Biochemist: The target is the tyrosine recombinase XerC, from the Terrabacteria group.

Target sequence: MTTAGEEAWKREFFRNHLVGEKQLAGNTLAAYQRDLEQFWDWAEAQGYHGPAELETWALRRYLAWLGQKRLARTTIARKVSALRTYFKFLVRAGWLRENPVGVLHSPRLPRHLPVMLRYEQVEALLAAPRVDTPVGLRDRAILELLYGSGLRVSELTGLGLGDVDLSGRCLRVLGKGQRERLAPLGSVASGWLERYLQNRPRPHRPEEAGYVFLSARGRRLSRRAVYALVSRYAREAGLAPGVGPHTLRHCFASHLLEGGADLRSVQELLGHARLSTTQIYTHVTGWRLKEVYERAHPRAR

Starting minibinder sequence: DDDMSEEEIEKRLDQTDDGLKFGQEAAEEFKDKPMTPEQRREVYKALTALIMIMTDYPKLDYSKPEIQEVLDDVIKVLQ

Modelled complex:
Amino acid sequence: MTTAGEEAWKREFFRNHLVGEKQLAGNTLAAYQRDLEQFWDWAEAQGYHGPAELETWALRRYLAWLGQKRLARTTIARKVSALRTYFKFLVRAGWLRENPVGVLHSPRLPRHLPVMLRYEQVEALLAAPRVDTPVGLRDRAILELLYGSGLRVSELTGLGLGDVDLSGRCLRVLGKGQRERLAPLGSVASGWLERYLQNRPRPHRPEEAGYVFLSARGRRLSRRAVYALVSRYAREAGLAPGVGPHTLRHCFASHLLEGGADLRSVQELLGHARLSTTQIYTHVTGWRLKEVYERAHPRAR
Amino acid sequence: DDDMSEEEIEKRLDQTDDGLKFGQEAAEEFKDKPMTPEQRREVYKALTALIMIMTDYPKLDYSKPEIQEVLDDVIKVLQ
């Protein structure tokens, strides 16, 4: 019974590992043993003489061979688990340098990947409002700020007239955690914002007079109204369901990264709360971020 | 960021862990071979999602050195 194959594959050592150190239930132990015996038989039939000769490609061939057998998905998963256990053991025991099972699969995408738009789709969304009406002009400016300056909805609805610097091309934004930042304002968004401000509705009450964005009735624009208008324009532009203000802010970040902006600059432009407030508001910091933005953002010019 | 529920905290921590795991796997998979344009776009989407969570939920602790290492490794393979 002890053959060159038995020693080359470390079968007895692995059996002892399963029984003594893993303390698996009897059904699982028996199943792993049958699974490994099938694998060893297959490997030897393919001309492999020990685990050191197995690379990721060989294991892919084994999985393909298993796929031809019309096995239940749970059976295949069990066989993969047995292989992982065996190769982990071989690496831990020093008989392999690397675990070939650990690289078998392409990376799984995150389960909650957000909706992302291509630039052409962003353009279509931003152009959806009719700009010959006061409400449509407002909505165009809102969309241009969400994408062009990367504002959160709460920052946009809270934006005051004193926070807008059209000549300096920046916005003072009060973000999460009561931290202020200077957000960039590209030439395209600046132009639309200026046009809206020239046609801004009369405030309903004195306490609302300082907000940039007002409803048609002159009240501070609500967060819910911003979510609704973005969703409506996205539908009108033929975009997939689930497009909203966060989609535009995600596209701001993604398009900056694709445009060559460094990770730290993107975090700072998004308003990362752990950054020093002094560094954010110095003239040197503002100039650096503006330069990164202007180089990398599609609508900065 | 303000007054997050325990359920919201768990959700964002799970999304962060999921993104970091993807980042580790992508950096290892593509360190020695090129990405297709489609793979490149998916890696950028995932990187962006992770950055947005870290920025929008700053009360969660992202200061661990291993998190920065994963981010750096992902950016390296995108270049």
């Amino acid at each position: 019974m002890t053959t060159a194959g038995e020693e080359a594959w470390k079968r007895e050592f692995f059996r002892n590992h399963l029984v003594g150190e893993k303390q698996l239930a009897g059904n699982t132990l028996a199943a792993y043993q049958r699974d490994l015996e099938q694998f060893w038989d297959w490997a030897e039939a393919q001309g492999y003489h020990g685990p050191a000769e197995l690379e990721t490609w060989a294991l892919r061939r084994y999985l393909a061979w298993l796929g031809q057998k019309r096995l239940a998905r749970t059976t295949i998963a069990r066989k993969v688990s047995a292989l992982r256990t065996y190769f982990k053991f071989l690496v831990r025991a020093g008989w392999l340098r690397e675990n070939p099972v650990g690289v078998l699969h392409s990376p799984r995408l995150p389960r909650h990947l957000p909706v992302m738009l291509r630039y052409e789709q962003v353009e279509a969304l931003l152009a959806a409002p009719r700009v010959d009406t006061p409400v449509g002009l407002r909505d165009r400016a809102i969309l241009e700020l969400l994408y062009g300056s990367g504002l959160r909805v709460s920052e946009l609805t809270g934006l005051g007239l004193g926070d807008v610097d059209l000549s300096g091309r920046c916005l003072r934004v009060l973000g999460k955690g009561q931290r202020e930042r200077l957000a960039p304002l590209g030439s395209v968004a600046s132009g639309w914002l200026e046009r809206y401000l020239q046609n801004r509705p009369r405030p309903h009450r004195p306490e609302e007079a300082g907000y940039v964005f007002l409803s048609a009735r002159g009240r501070r624009l609500s967060r819910r109204a911003v979510y609704a208008l973005v969703s409506r324009y996205a539908r009108e532009a033929g975009l997939a369901p689930g497009v909203g203000p966060h989609t535009l802010r995600h596209c701001f970040a993604s398009h900056l990264l694709e445009g060559g902006a460094d990770l730290r600059s993107v975090q700072e432009l998004l308003g990362h709360a752990r950054l020093s407030t002094t560094q954010i508001y110095t003239h040197v910091t503002g100039w650096r971020l503006k330069e990164v933005y202007e180089r990398a953002h599609p609508r900065a010019r | 960021d303000d007054d997050m529920s325990e359920e919201e905290i768990e959700k964002r921590l799970d999304q962060t862990d999921d993104g970091l795991k993807f980042g580790q796997e992508a950096a290892e998979e593509f360190k020695d071979k090129p990405m297709t344009p489609e793979q490149r776009r998916e890696v950028y989407k995932a990187l962006t999602a992770l950055i947005m969570i870290m920025t929008d939920y700053p009360k969660l602790d992202y200061s661990k050195p291993e998190i920065q290492e994963v981010l750096d490794d992902v950016i390296k393979v995108l270049q």

Structural biologist: All structures and outcomes here come from computed predictions, not measurements.

Biochemist: What is the verdict on K45N, in the binder's second helix?

Structural biologist: Predicted to be highly beneficial. The lysine rests against target L113 and M116. Asparagine keeps the M116 contact and forms hydrogen bonds to target H250 and the P114 backbone, so a short amide seems to match this site better than a long, charged side chain. This variant becomes the incumbent, the design to build on and beat.

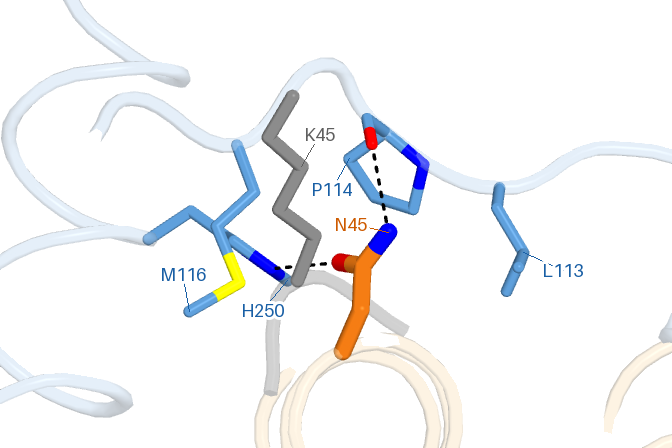
K45N beside target L113, P114, M116 and H250, with the old side chain gray, the new one orange and target residues blue. Here and below, any dashes link polar atoms that lie close in one sampled model; the description keeps to bonds found in a majority of the models.

Biochemist: Does T55Q, further along helix 2, favour binding or disfavour it?

Structural biologist: Disfavours it, in the prediction. Both side chains contact target L270 and H272, and glutamine adds a hydrogen bond to the Q267 backbone. The contacts don't explain the loss, though the compact threonine may simply fit better. T55 stays.

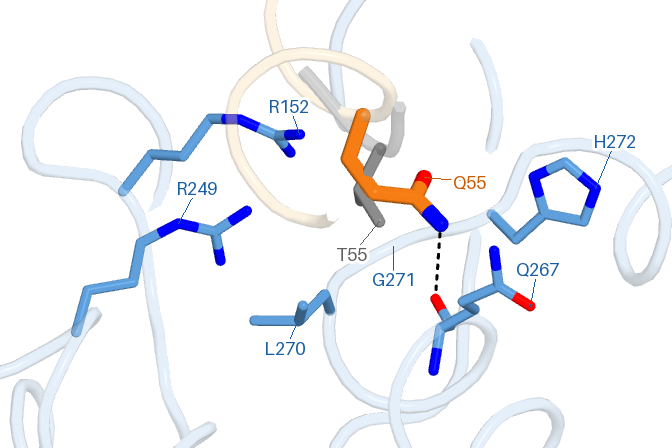
T55Q with target Q267, L270 and H272.

Biochemist: Is E29H in helix 1 with I51Y in helix 2 a gain, a loss or neutral?

Structural biologist: A large predicted loss. Binder E29 has no stable partner, while I51 sits against target L263. The variant cannot be placed reliably on the target. A bulky tyrosine might disrupt that hydrophobic contact, but neither change is isolated, and both are dropped.

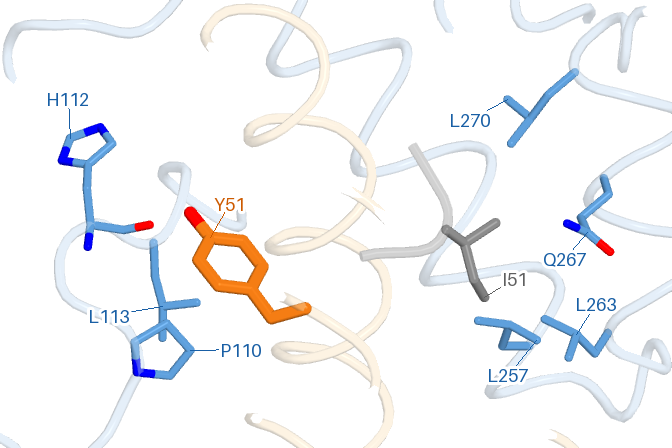
I51Y, overlaid on the earlier pose, near target L257, L263 and L270.

Biochemist: Would D1G with Y44I bind any differently from the incumbent?

Structural biologist: Yes, more strongly, as modelled. The binder's first residue only grazes target K176 either way. In helix 2, Y44 lies against target L257 and E258, whereas isoleucine meets M116, S254 and E258. Binder I51 also picks up target L270. That repacking is the likelier cause, although the changes come as a pair. Both carry forward.

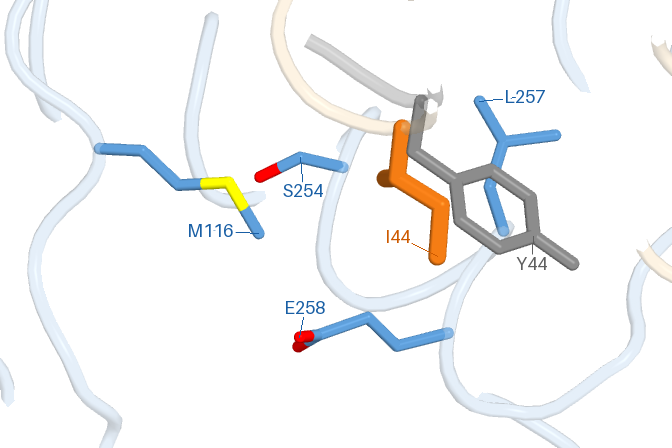
Y44I among target M116, S254, L257 and E258.

Biochemist: Does E25W with I75S make the binder stick better?

Structural biologist: No, predicted binding stays roughly where it was. In helix 1, E25 hardly reaches the target, while tryptophan lies against its H105 and P107. In helix 3, serine gives up most of I75's contact with target L263. A gain and a loss may be cancelling, and the incumbent stands.

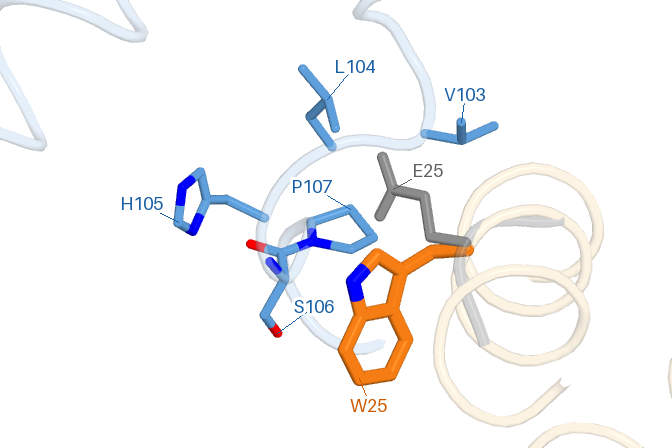
E25W near target H105 and P107, with the old binder overlaid on the new pose.

Biochemist: Your verdict on F30M with I44Q?

Structural biologist: Strongly detrimental, by prediction. Methionine loses F30's contact between helix 1 and target W57. Glutamine hydrogen-bonds to target S254 but leaves M116, and binder I51 and M52 both lose target L270. New polar bonds apparently don't repay the lost hydrophobic packing, though either change could be responsible. Neither is kept.

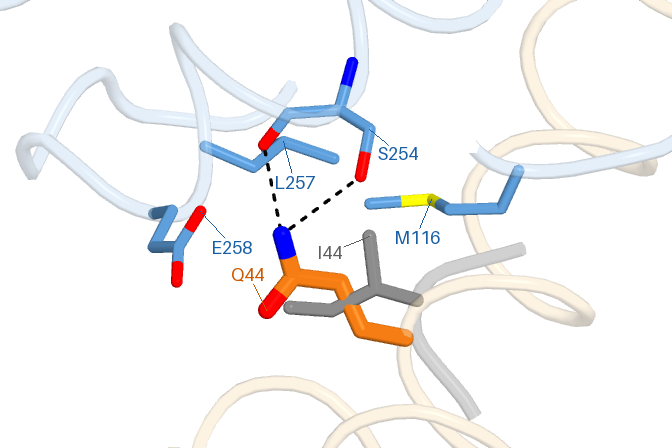
I44Q with target M116, S254 and E258.

Biochemist: Does Q15H with T48G favour binding or disfavour it?

Structural biologist: It is predicted to disfavour it. Binder position 15, in helix 1, only brushes target H112 before and after. T48, in helix 2, nestles against target H250, A253 and S254, which glycine scarcely reaches. Glycine also tends to destabilise helices, so I suspect T48G, without proof. The incumbent remains.

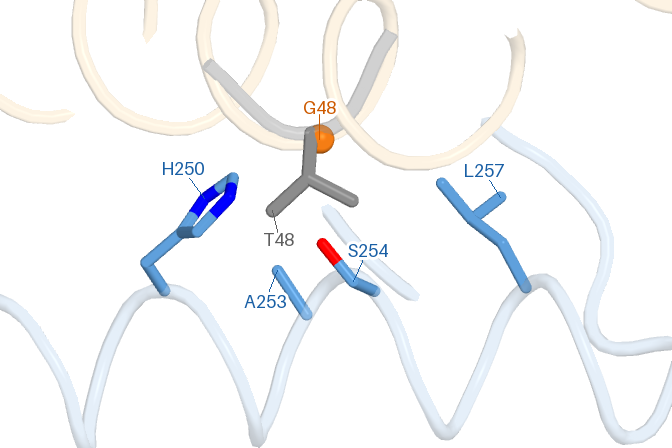
T48G facing target H250, A253, S254 and L257.

Biochemist: How would you label D18W with E29W, both in helix 1: gain, loss or neutral?

Structural biologist: Loss, as computed. D18 contacts target P110, whereas W18 lies against T74, A77 and R78, and W29 finds no lasting partner. The binder shifts, and its F22 loses target W57, L109 and P110. The new contacts may cost more than they bring, and the pair is discarded.

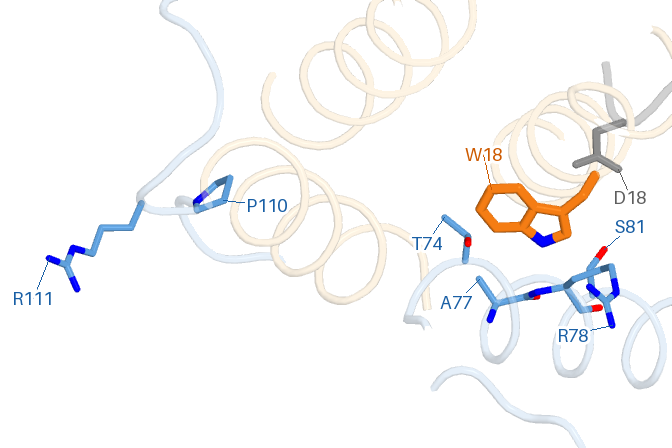
D18W with target T74, A77, R78 and P110.

Biochemist: Would A49V with T55Q, both in helix 2, alter binding?

Structural biologist: Yes, it is expected to be much weaker. Valine adds target L113 to alanine's P114 contact, while glutamine keeps target L270 and H272 and bonds to the G271 backbone. But the binder moves, and its F22, F30 and Q39 all leave target W57. T55Q is already unfavourable alone, and extra bulk at 49 may compound that. Both are rejected.

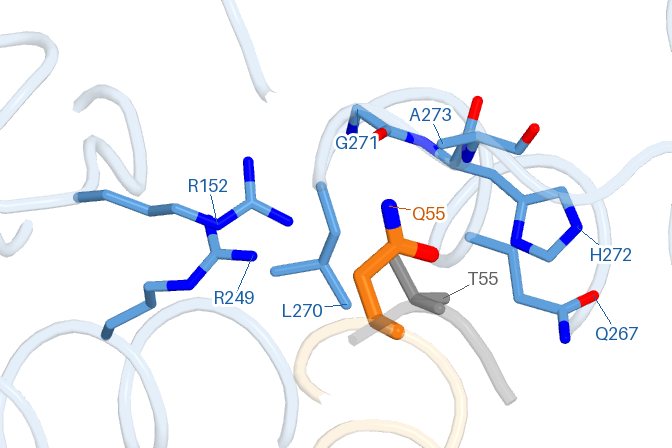
T55Q beside target L270, G271 and H272.

Biochemist: In your view, does E29K with Q39H tighten the binder's hold?

Structural biologist: No, modelled binding is about the same. E29 only skims target W57, while lysine reaches P107. In helix 2, histidine contacts target W57 just as Q39 does. The added contact seems to count for little, so the incumbent is unchanged.

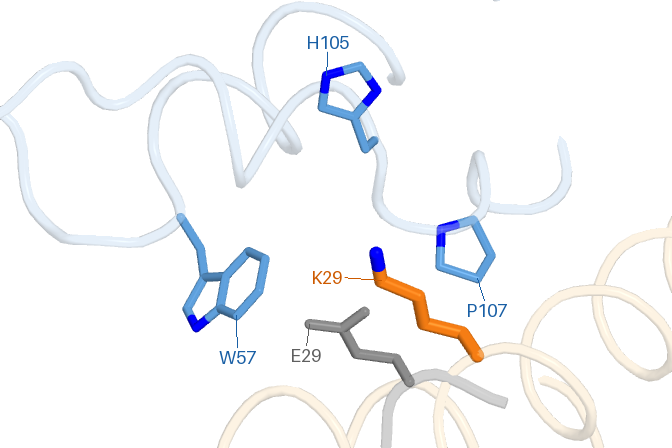
E29K near target W57, H105 and P107.

Biochemist: What is the verdict on D14K with Q15E, in helix 1?

Structural biologist: Neutral, in the prediction. D14's salt bridge to target R111 disappears, as does Q15's faint contact with target H112, while binder A46 gains target L113. Perhaps the bridge is worth little, as is common where water competes for the charges. Neither change is adopted.

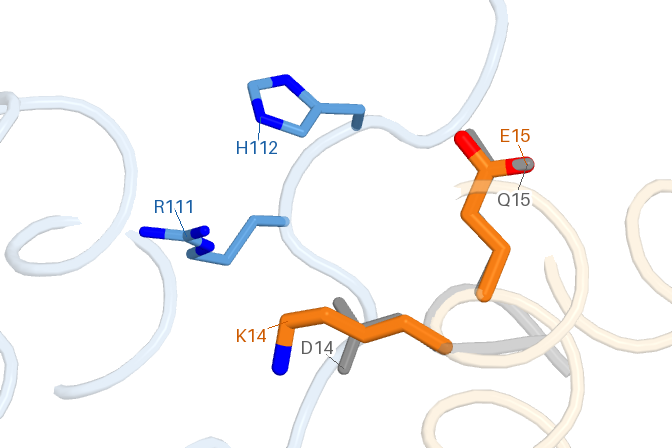
D14K and Q15E with target R111 and H112.

Biochemist: Does D14L alone favour binding or disfavour it?

Structural biologist: Neither, the prediction suggests. Leucine gives up the bridge to target R111 without finding another partner, and binder I51 loses target L270. Again the bridge looks dispensable, but with no gain the incumbent stays.

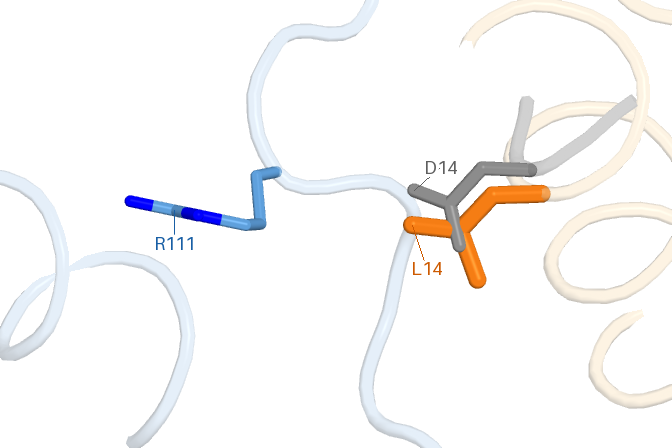
D14L beside target R111.

Biochemist: Gain, loss or neutral for T48I with M52F, in helix 2?

Structural biologist: A large computed loss. In the incumbent, T48 fits against target H250, A253 and S254, and M52 against R249 and L270. The variant has no trustworthy placement, so its contacts can't be read. Bulkier side chains may overfill this surface, but the trial cannot divide the blame. Both are dropped.

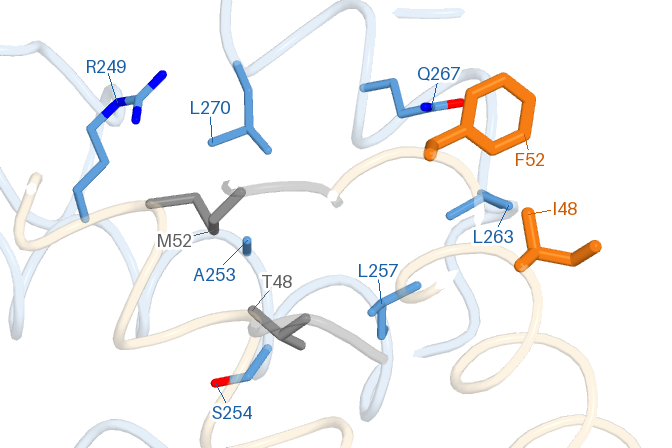
T48I and M52F, overlaid on the earlier pose, near target R249, A253, S254 and L270.

Biochemist: Would D2E bind any differently from the incumbent?

Structural biologist: No, essentially no differently, as modelled. This residue sits in the binder's opening loop, where aspartate just brushes target K176 and glutamate holds no steady contact. There seems little at stake there, and D2 stays.

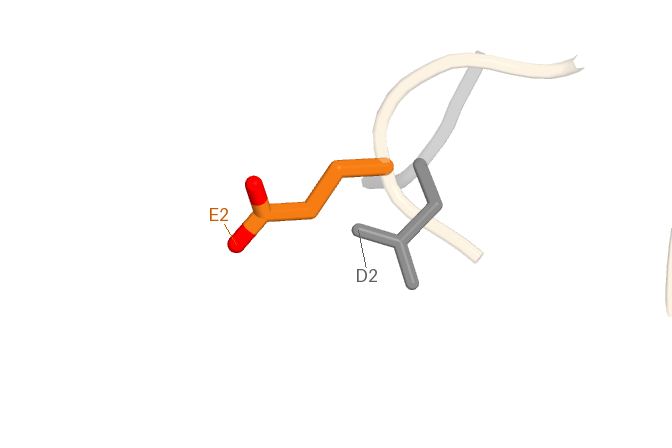
D2E, with no target residue close enough to be drawn.

Biochemist: Does D14L with F22I, both in helix 1, make the binder stick better?

Structural biologist: Yes, it improves predicted binding. F22 contacts target W57, L109 and P110, while isoleucine settles against P110 and L113 in a shifted pose. L14 trades the bridge to target R111 for packing against H112. Binder E10 and L13 gain target R73, and Q15 bonds to the H112 backbone, although binder F30 and Q39 leave W57 and I51 leaves L270.

Since D14L alone is neutral, the smaller side chain at 22 probably lets helix 1 reseat, though L14 may help once it does. Both changes enter the incumbent.

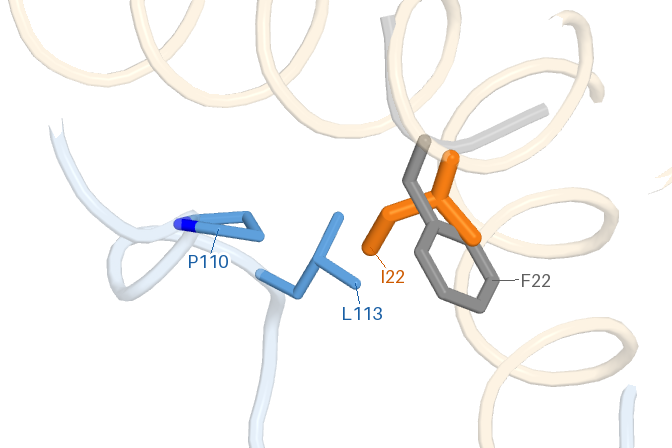
F22I with target P110 and L113, the old binder overlaid on the new pose.

Biochemist: Your verdict on Q68N, in helix 3?

Structural biologist: Predicted to be neutral. Glutamine has no consistent partner, and the shorter amide only grazes target Q267. Elsewhere, binder D17 gains a hydrogen bond to the target's S106 backbone, while I51 loses target L263. The change is not retained.

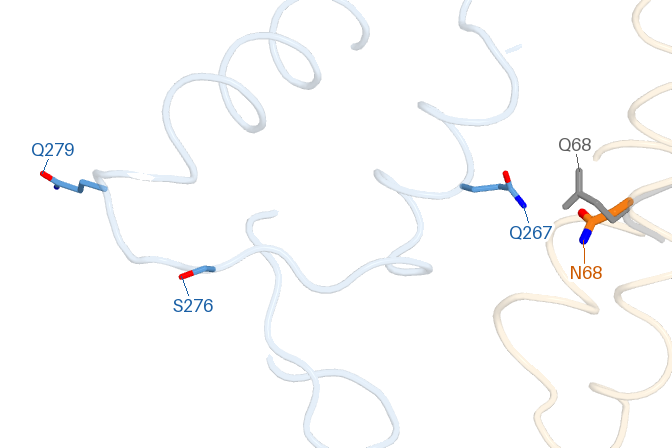
Q68N near target Q267, S276 and Q279.

Biochemist: Does M54L together with Q68N favour binding or disfavour it?

Structural biologist: Neither, it seems from the prediction. At position 54 in helix 2, methionine and leucine alike make only glancing contact with target Q267 and H272. N68 now hydrogen-bonds to target Q23, with no evident benefit. The incumbent holds.

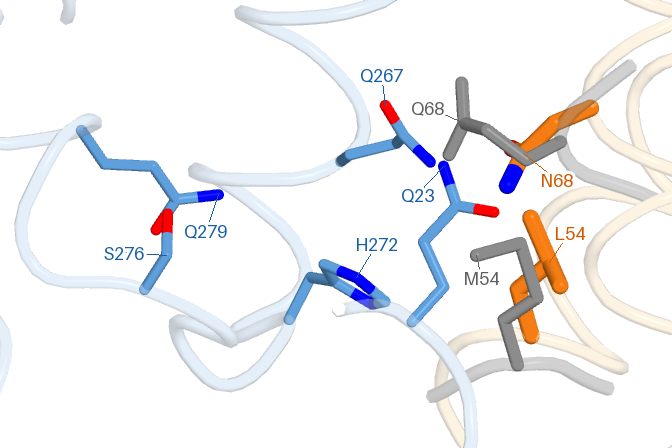
M54L and Q68N with target Q23, Q267 and H272.

Biochemist: Which design is best overall?

Structural biologist: The one carrying D1G, D14L, F22I, Y44I and K45N. It is predicted to bind far better than the start, with a confidently modelled interface.

Final sequence: GDDMSEEEIEKRLLQTDDGLKIGQEAAEEFKDKPMTPEQRREVINALTALIMIMTDYPKLDYSKPEIQEVLDDVIKVLQ

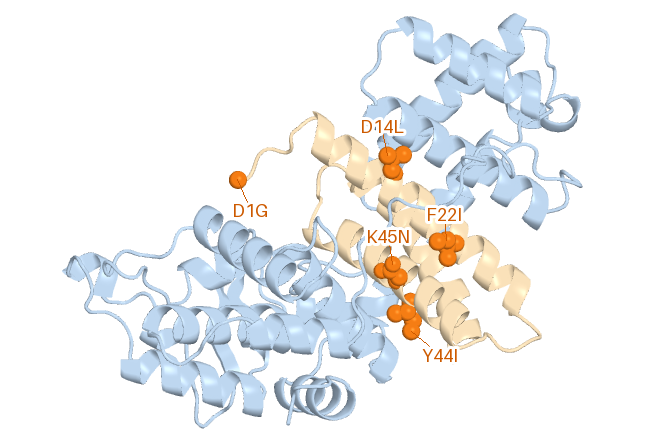
The final complex, with the target pale blue, the binder pale orange and side chains that differ from the start as orange spheres.

Biochemist: So what does this target want from a binder?

Structural biologist: The predictions favour a closely fitted helix 2. The clearest preference is asparagine at binder position 45, bonding to target H250 and the P114 backbone. Around it they favour hydrophobic I44, I51 and M52 along the target surface bearing L257, L263 and L270, and compact T48, A49 and T55. Apart from 45 and 55, these preferences rest on paired changes.

In helix 1 they favour an aliphatic residue at 22 against target P110 and L113, here alongside binder L14. Binder Q15 and D18 hydrogen-bond to the same target loop. Acidic residues also meet the target's basic ones: binder D56 pairs with R152 and R249, E10 with R73, E66 with R84, and E69 with K88 and R92, though no trial changes those residues.

The predictions argue against glutamine at 55 and, less directly, against glutamine at 44, glycine at 48, tryptophan at 18 and added bulk at 48, 49, 51 or 52. An extra hydrogen bond or contact appears to pay only when the surrounding fit suits it.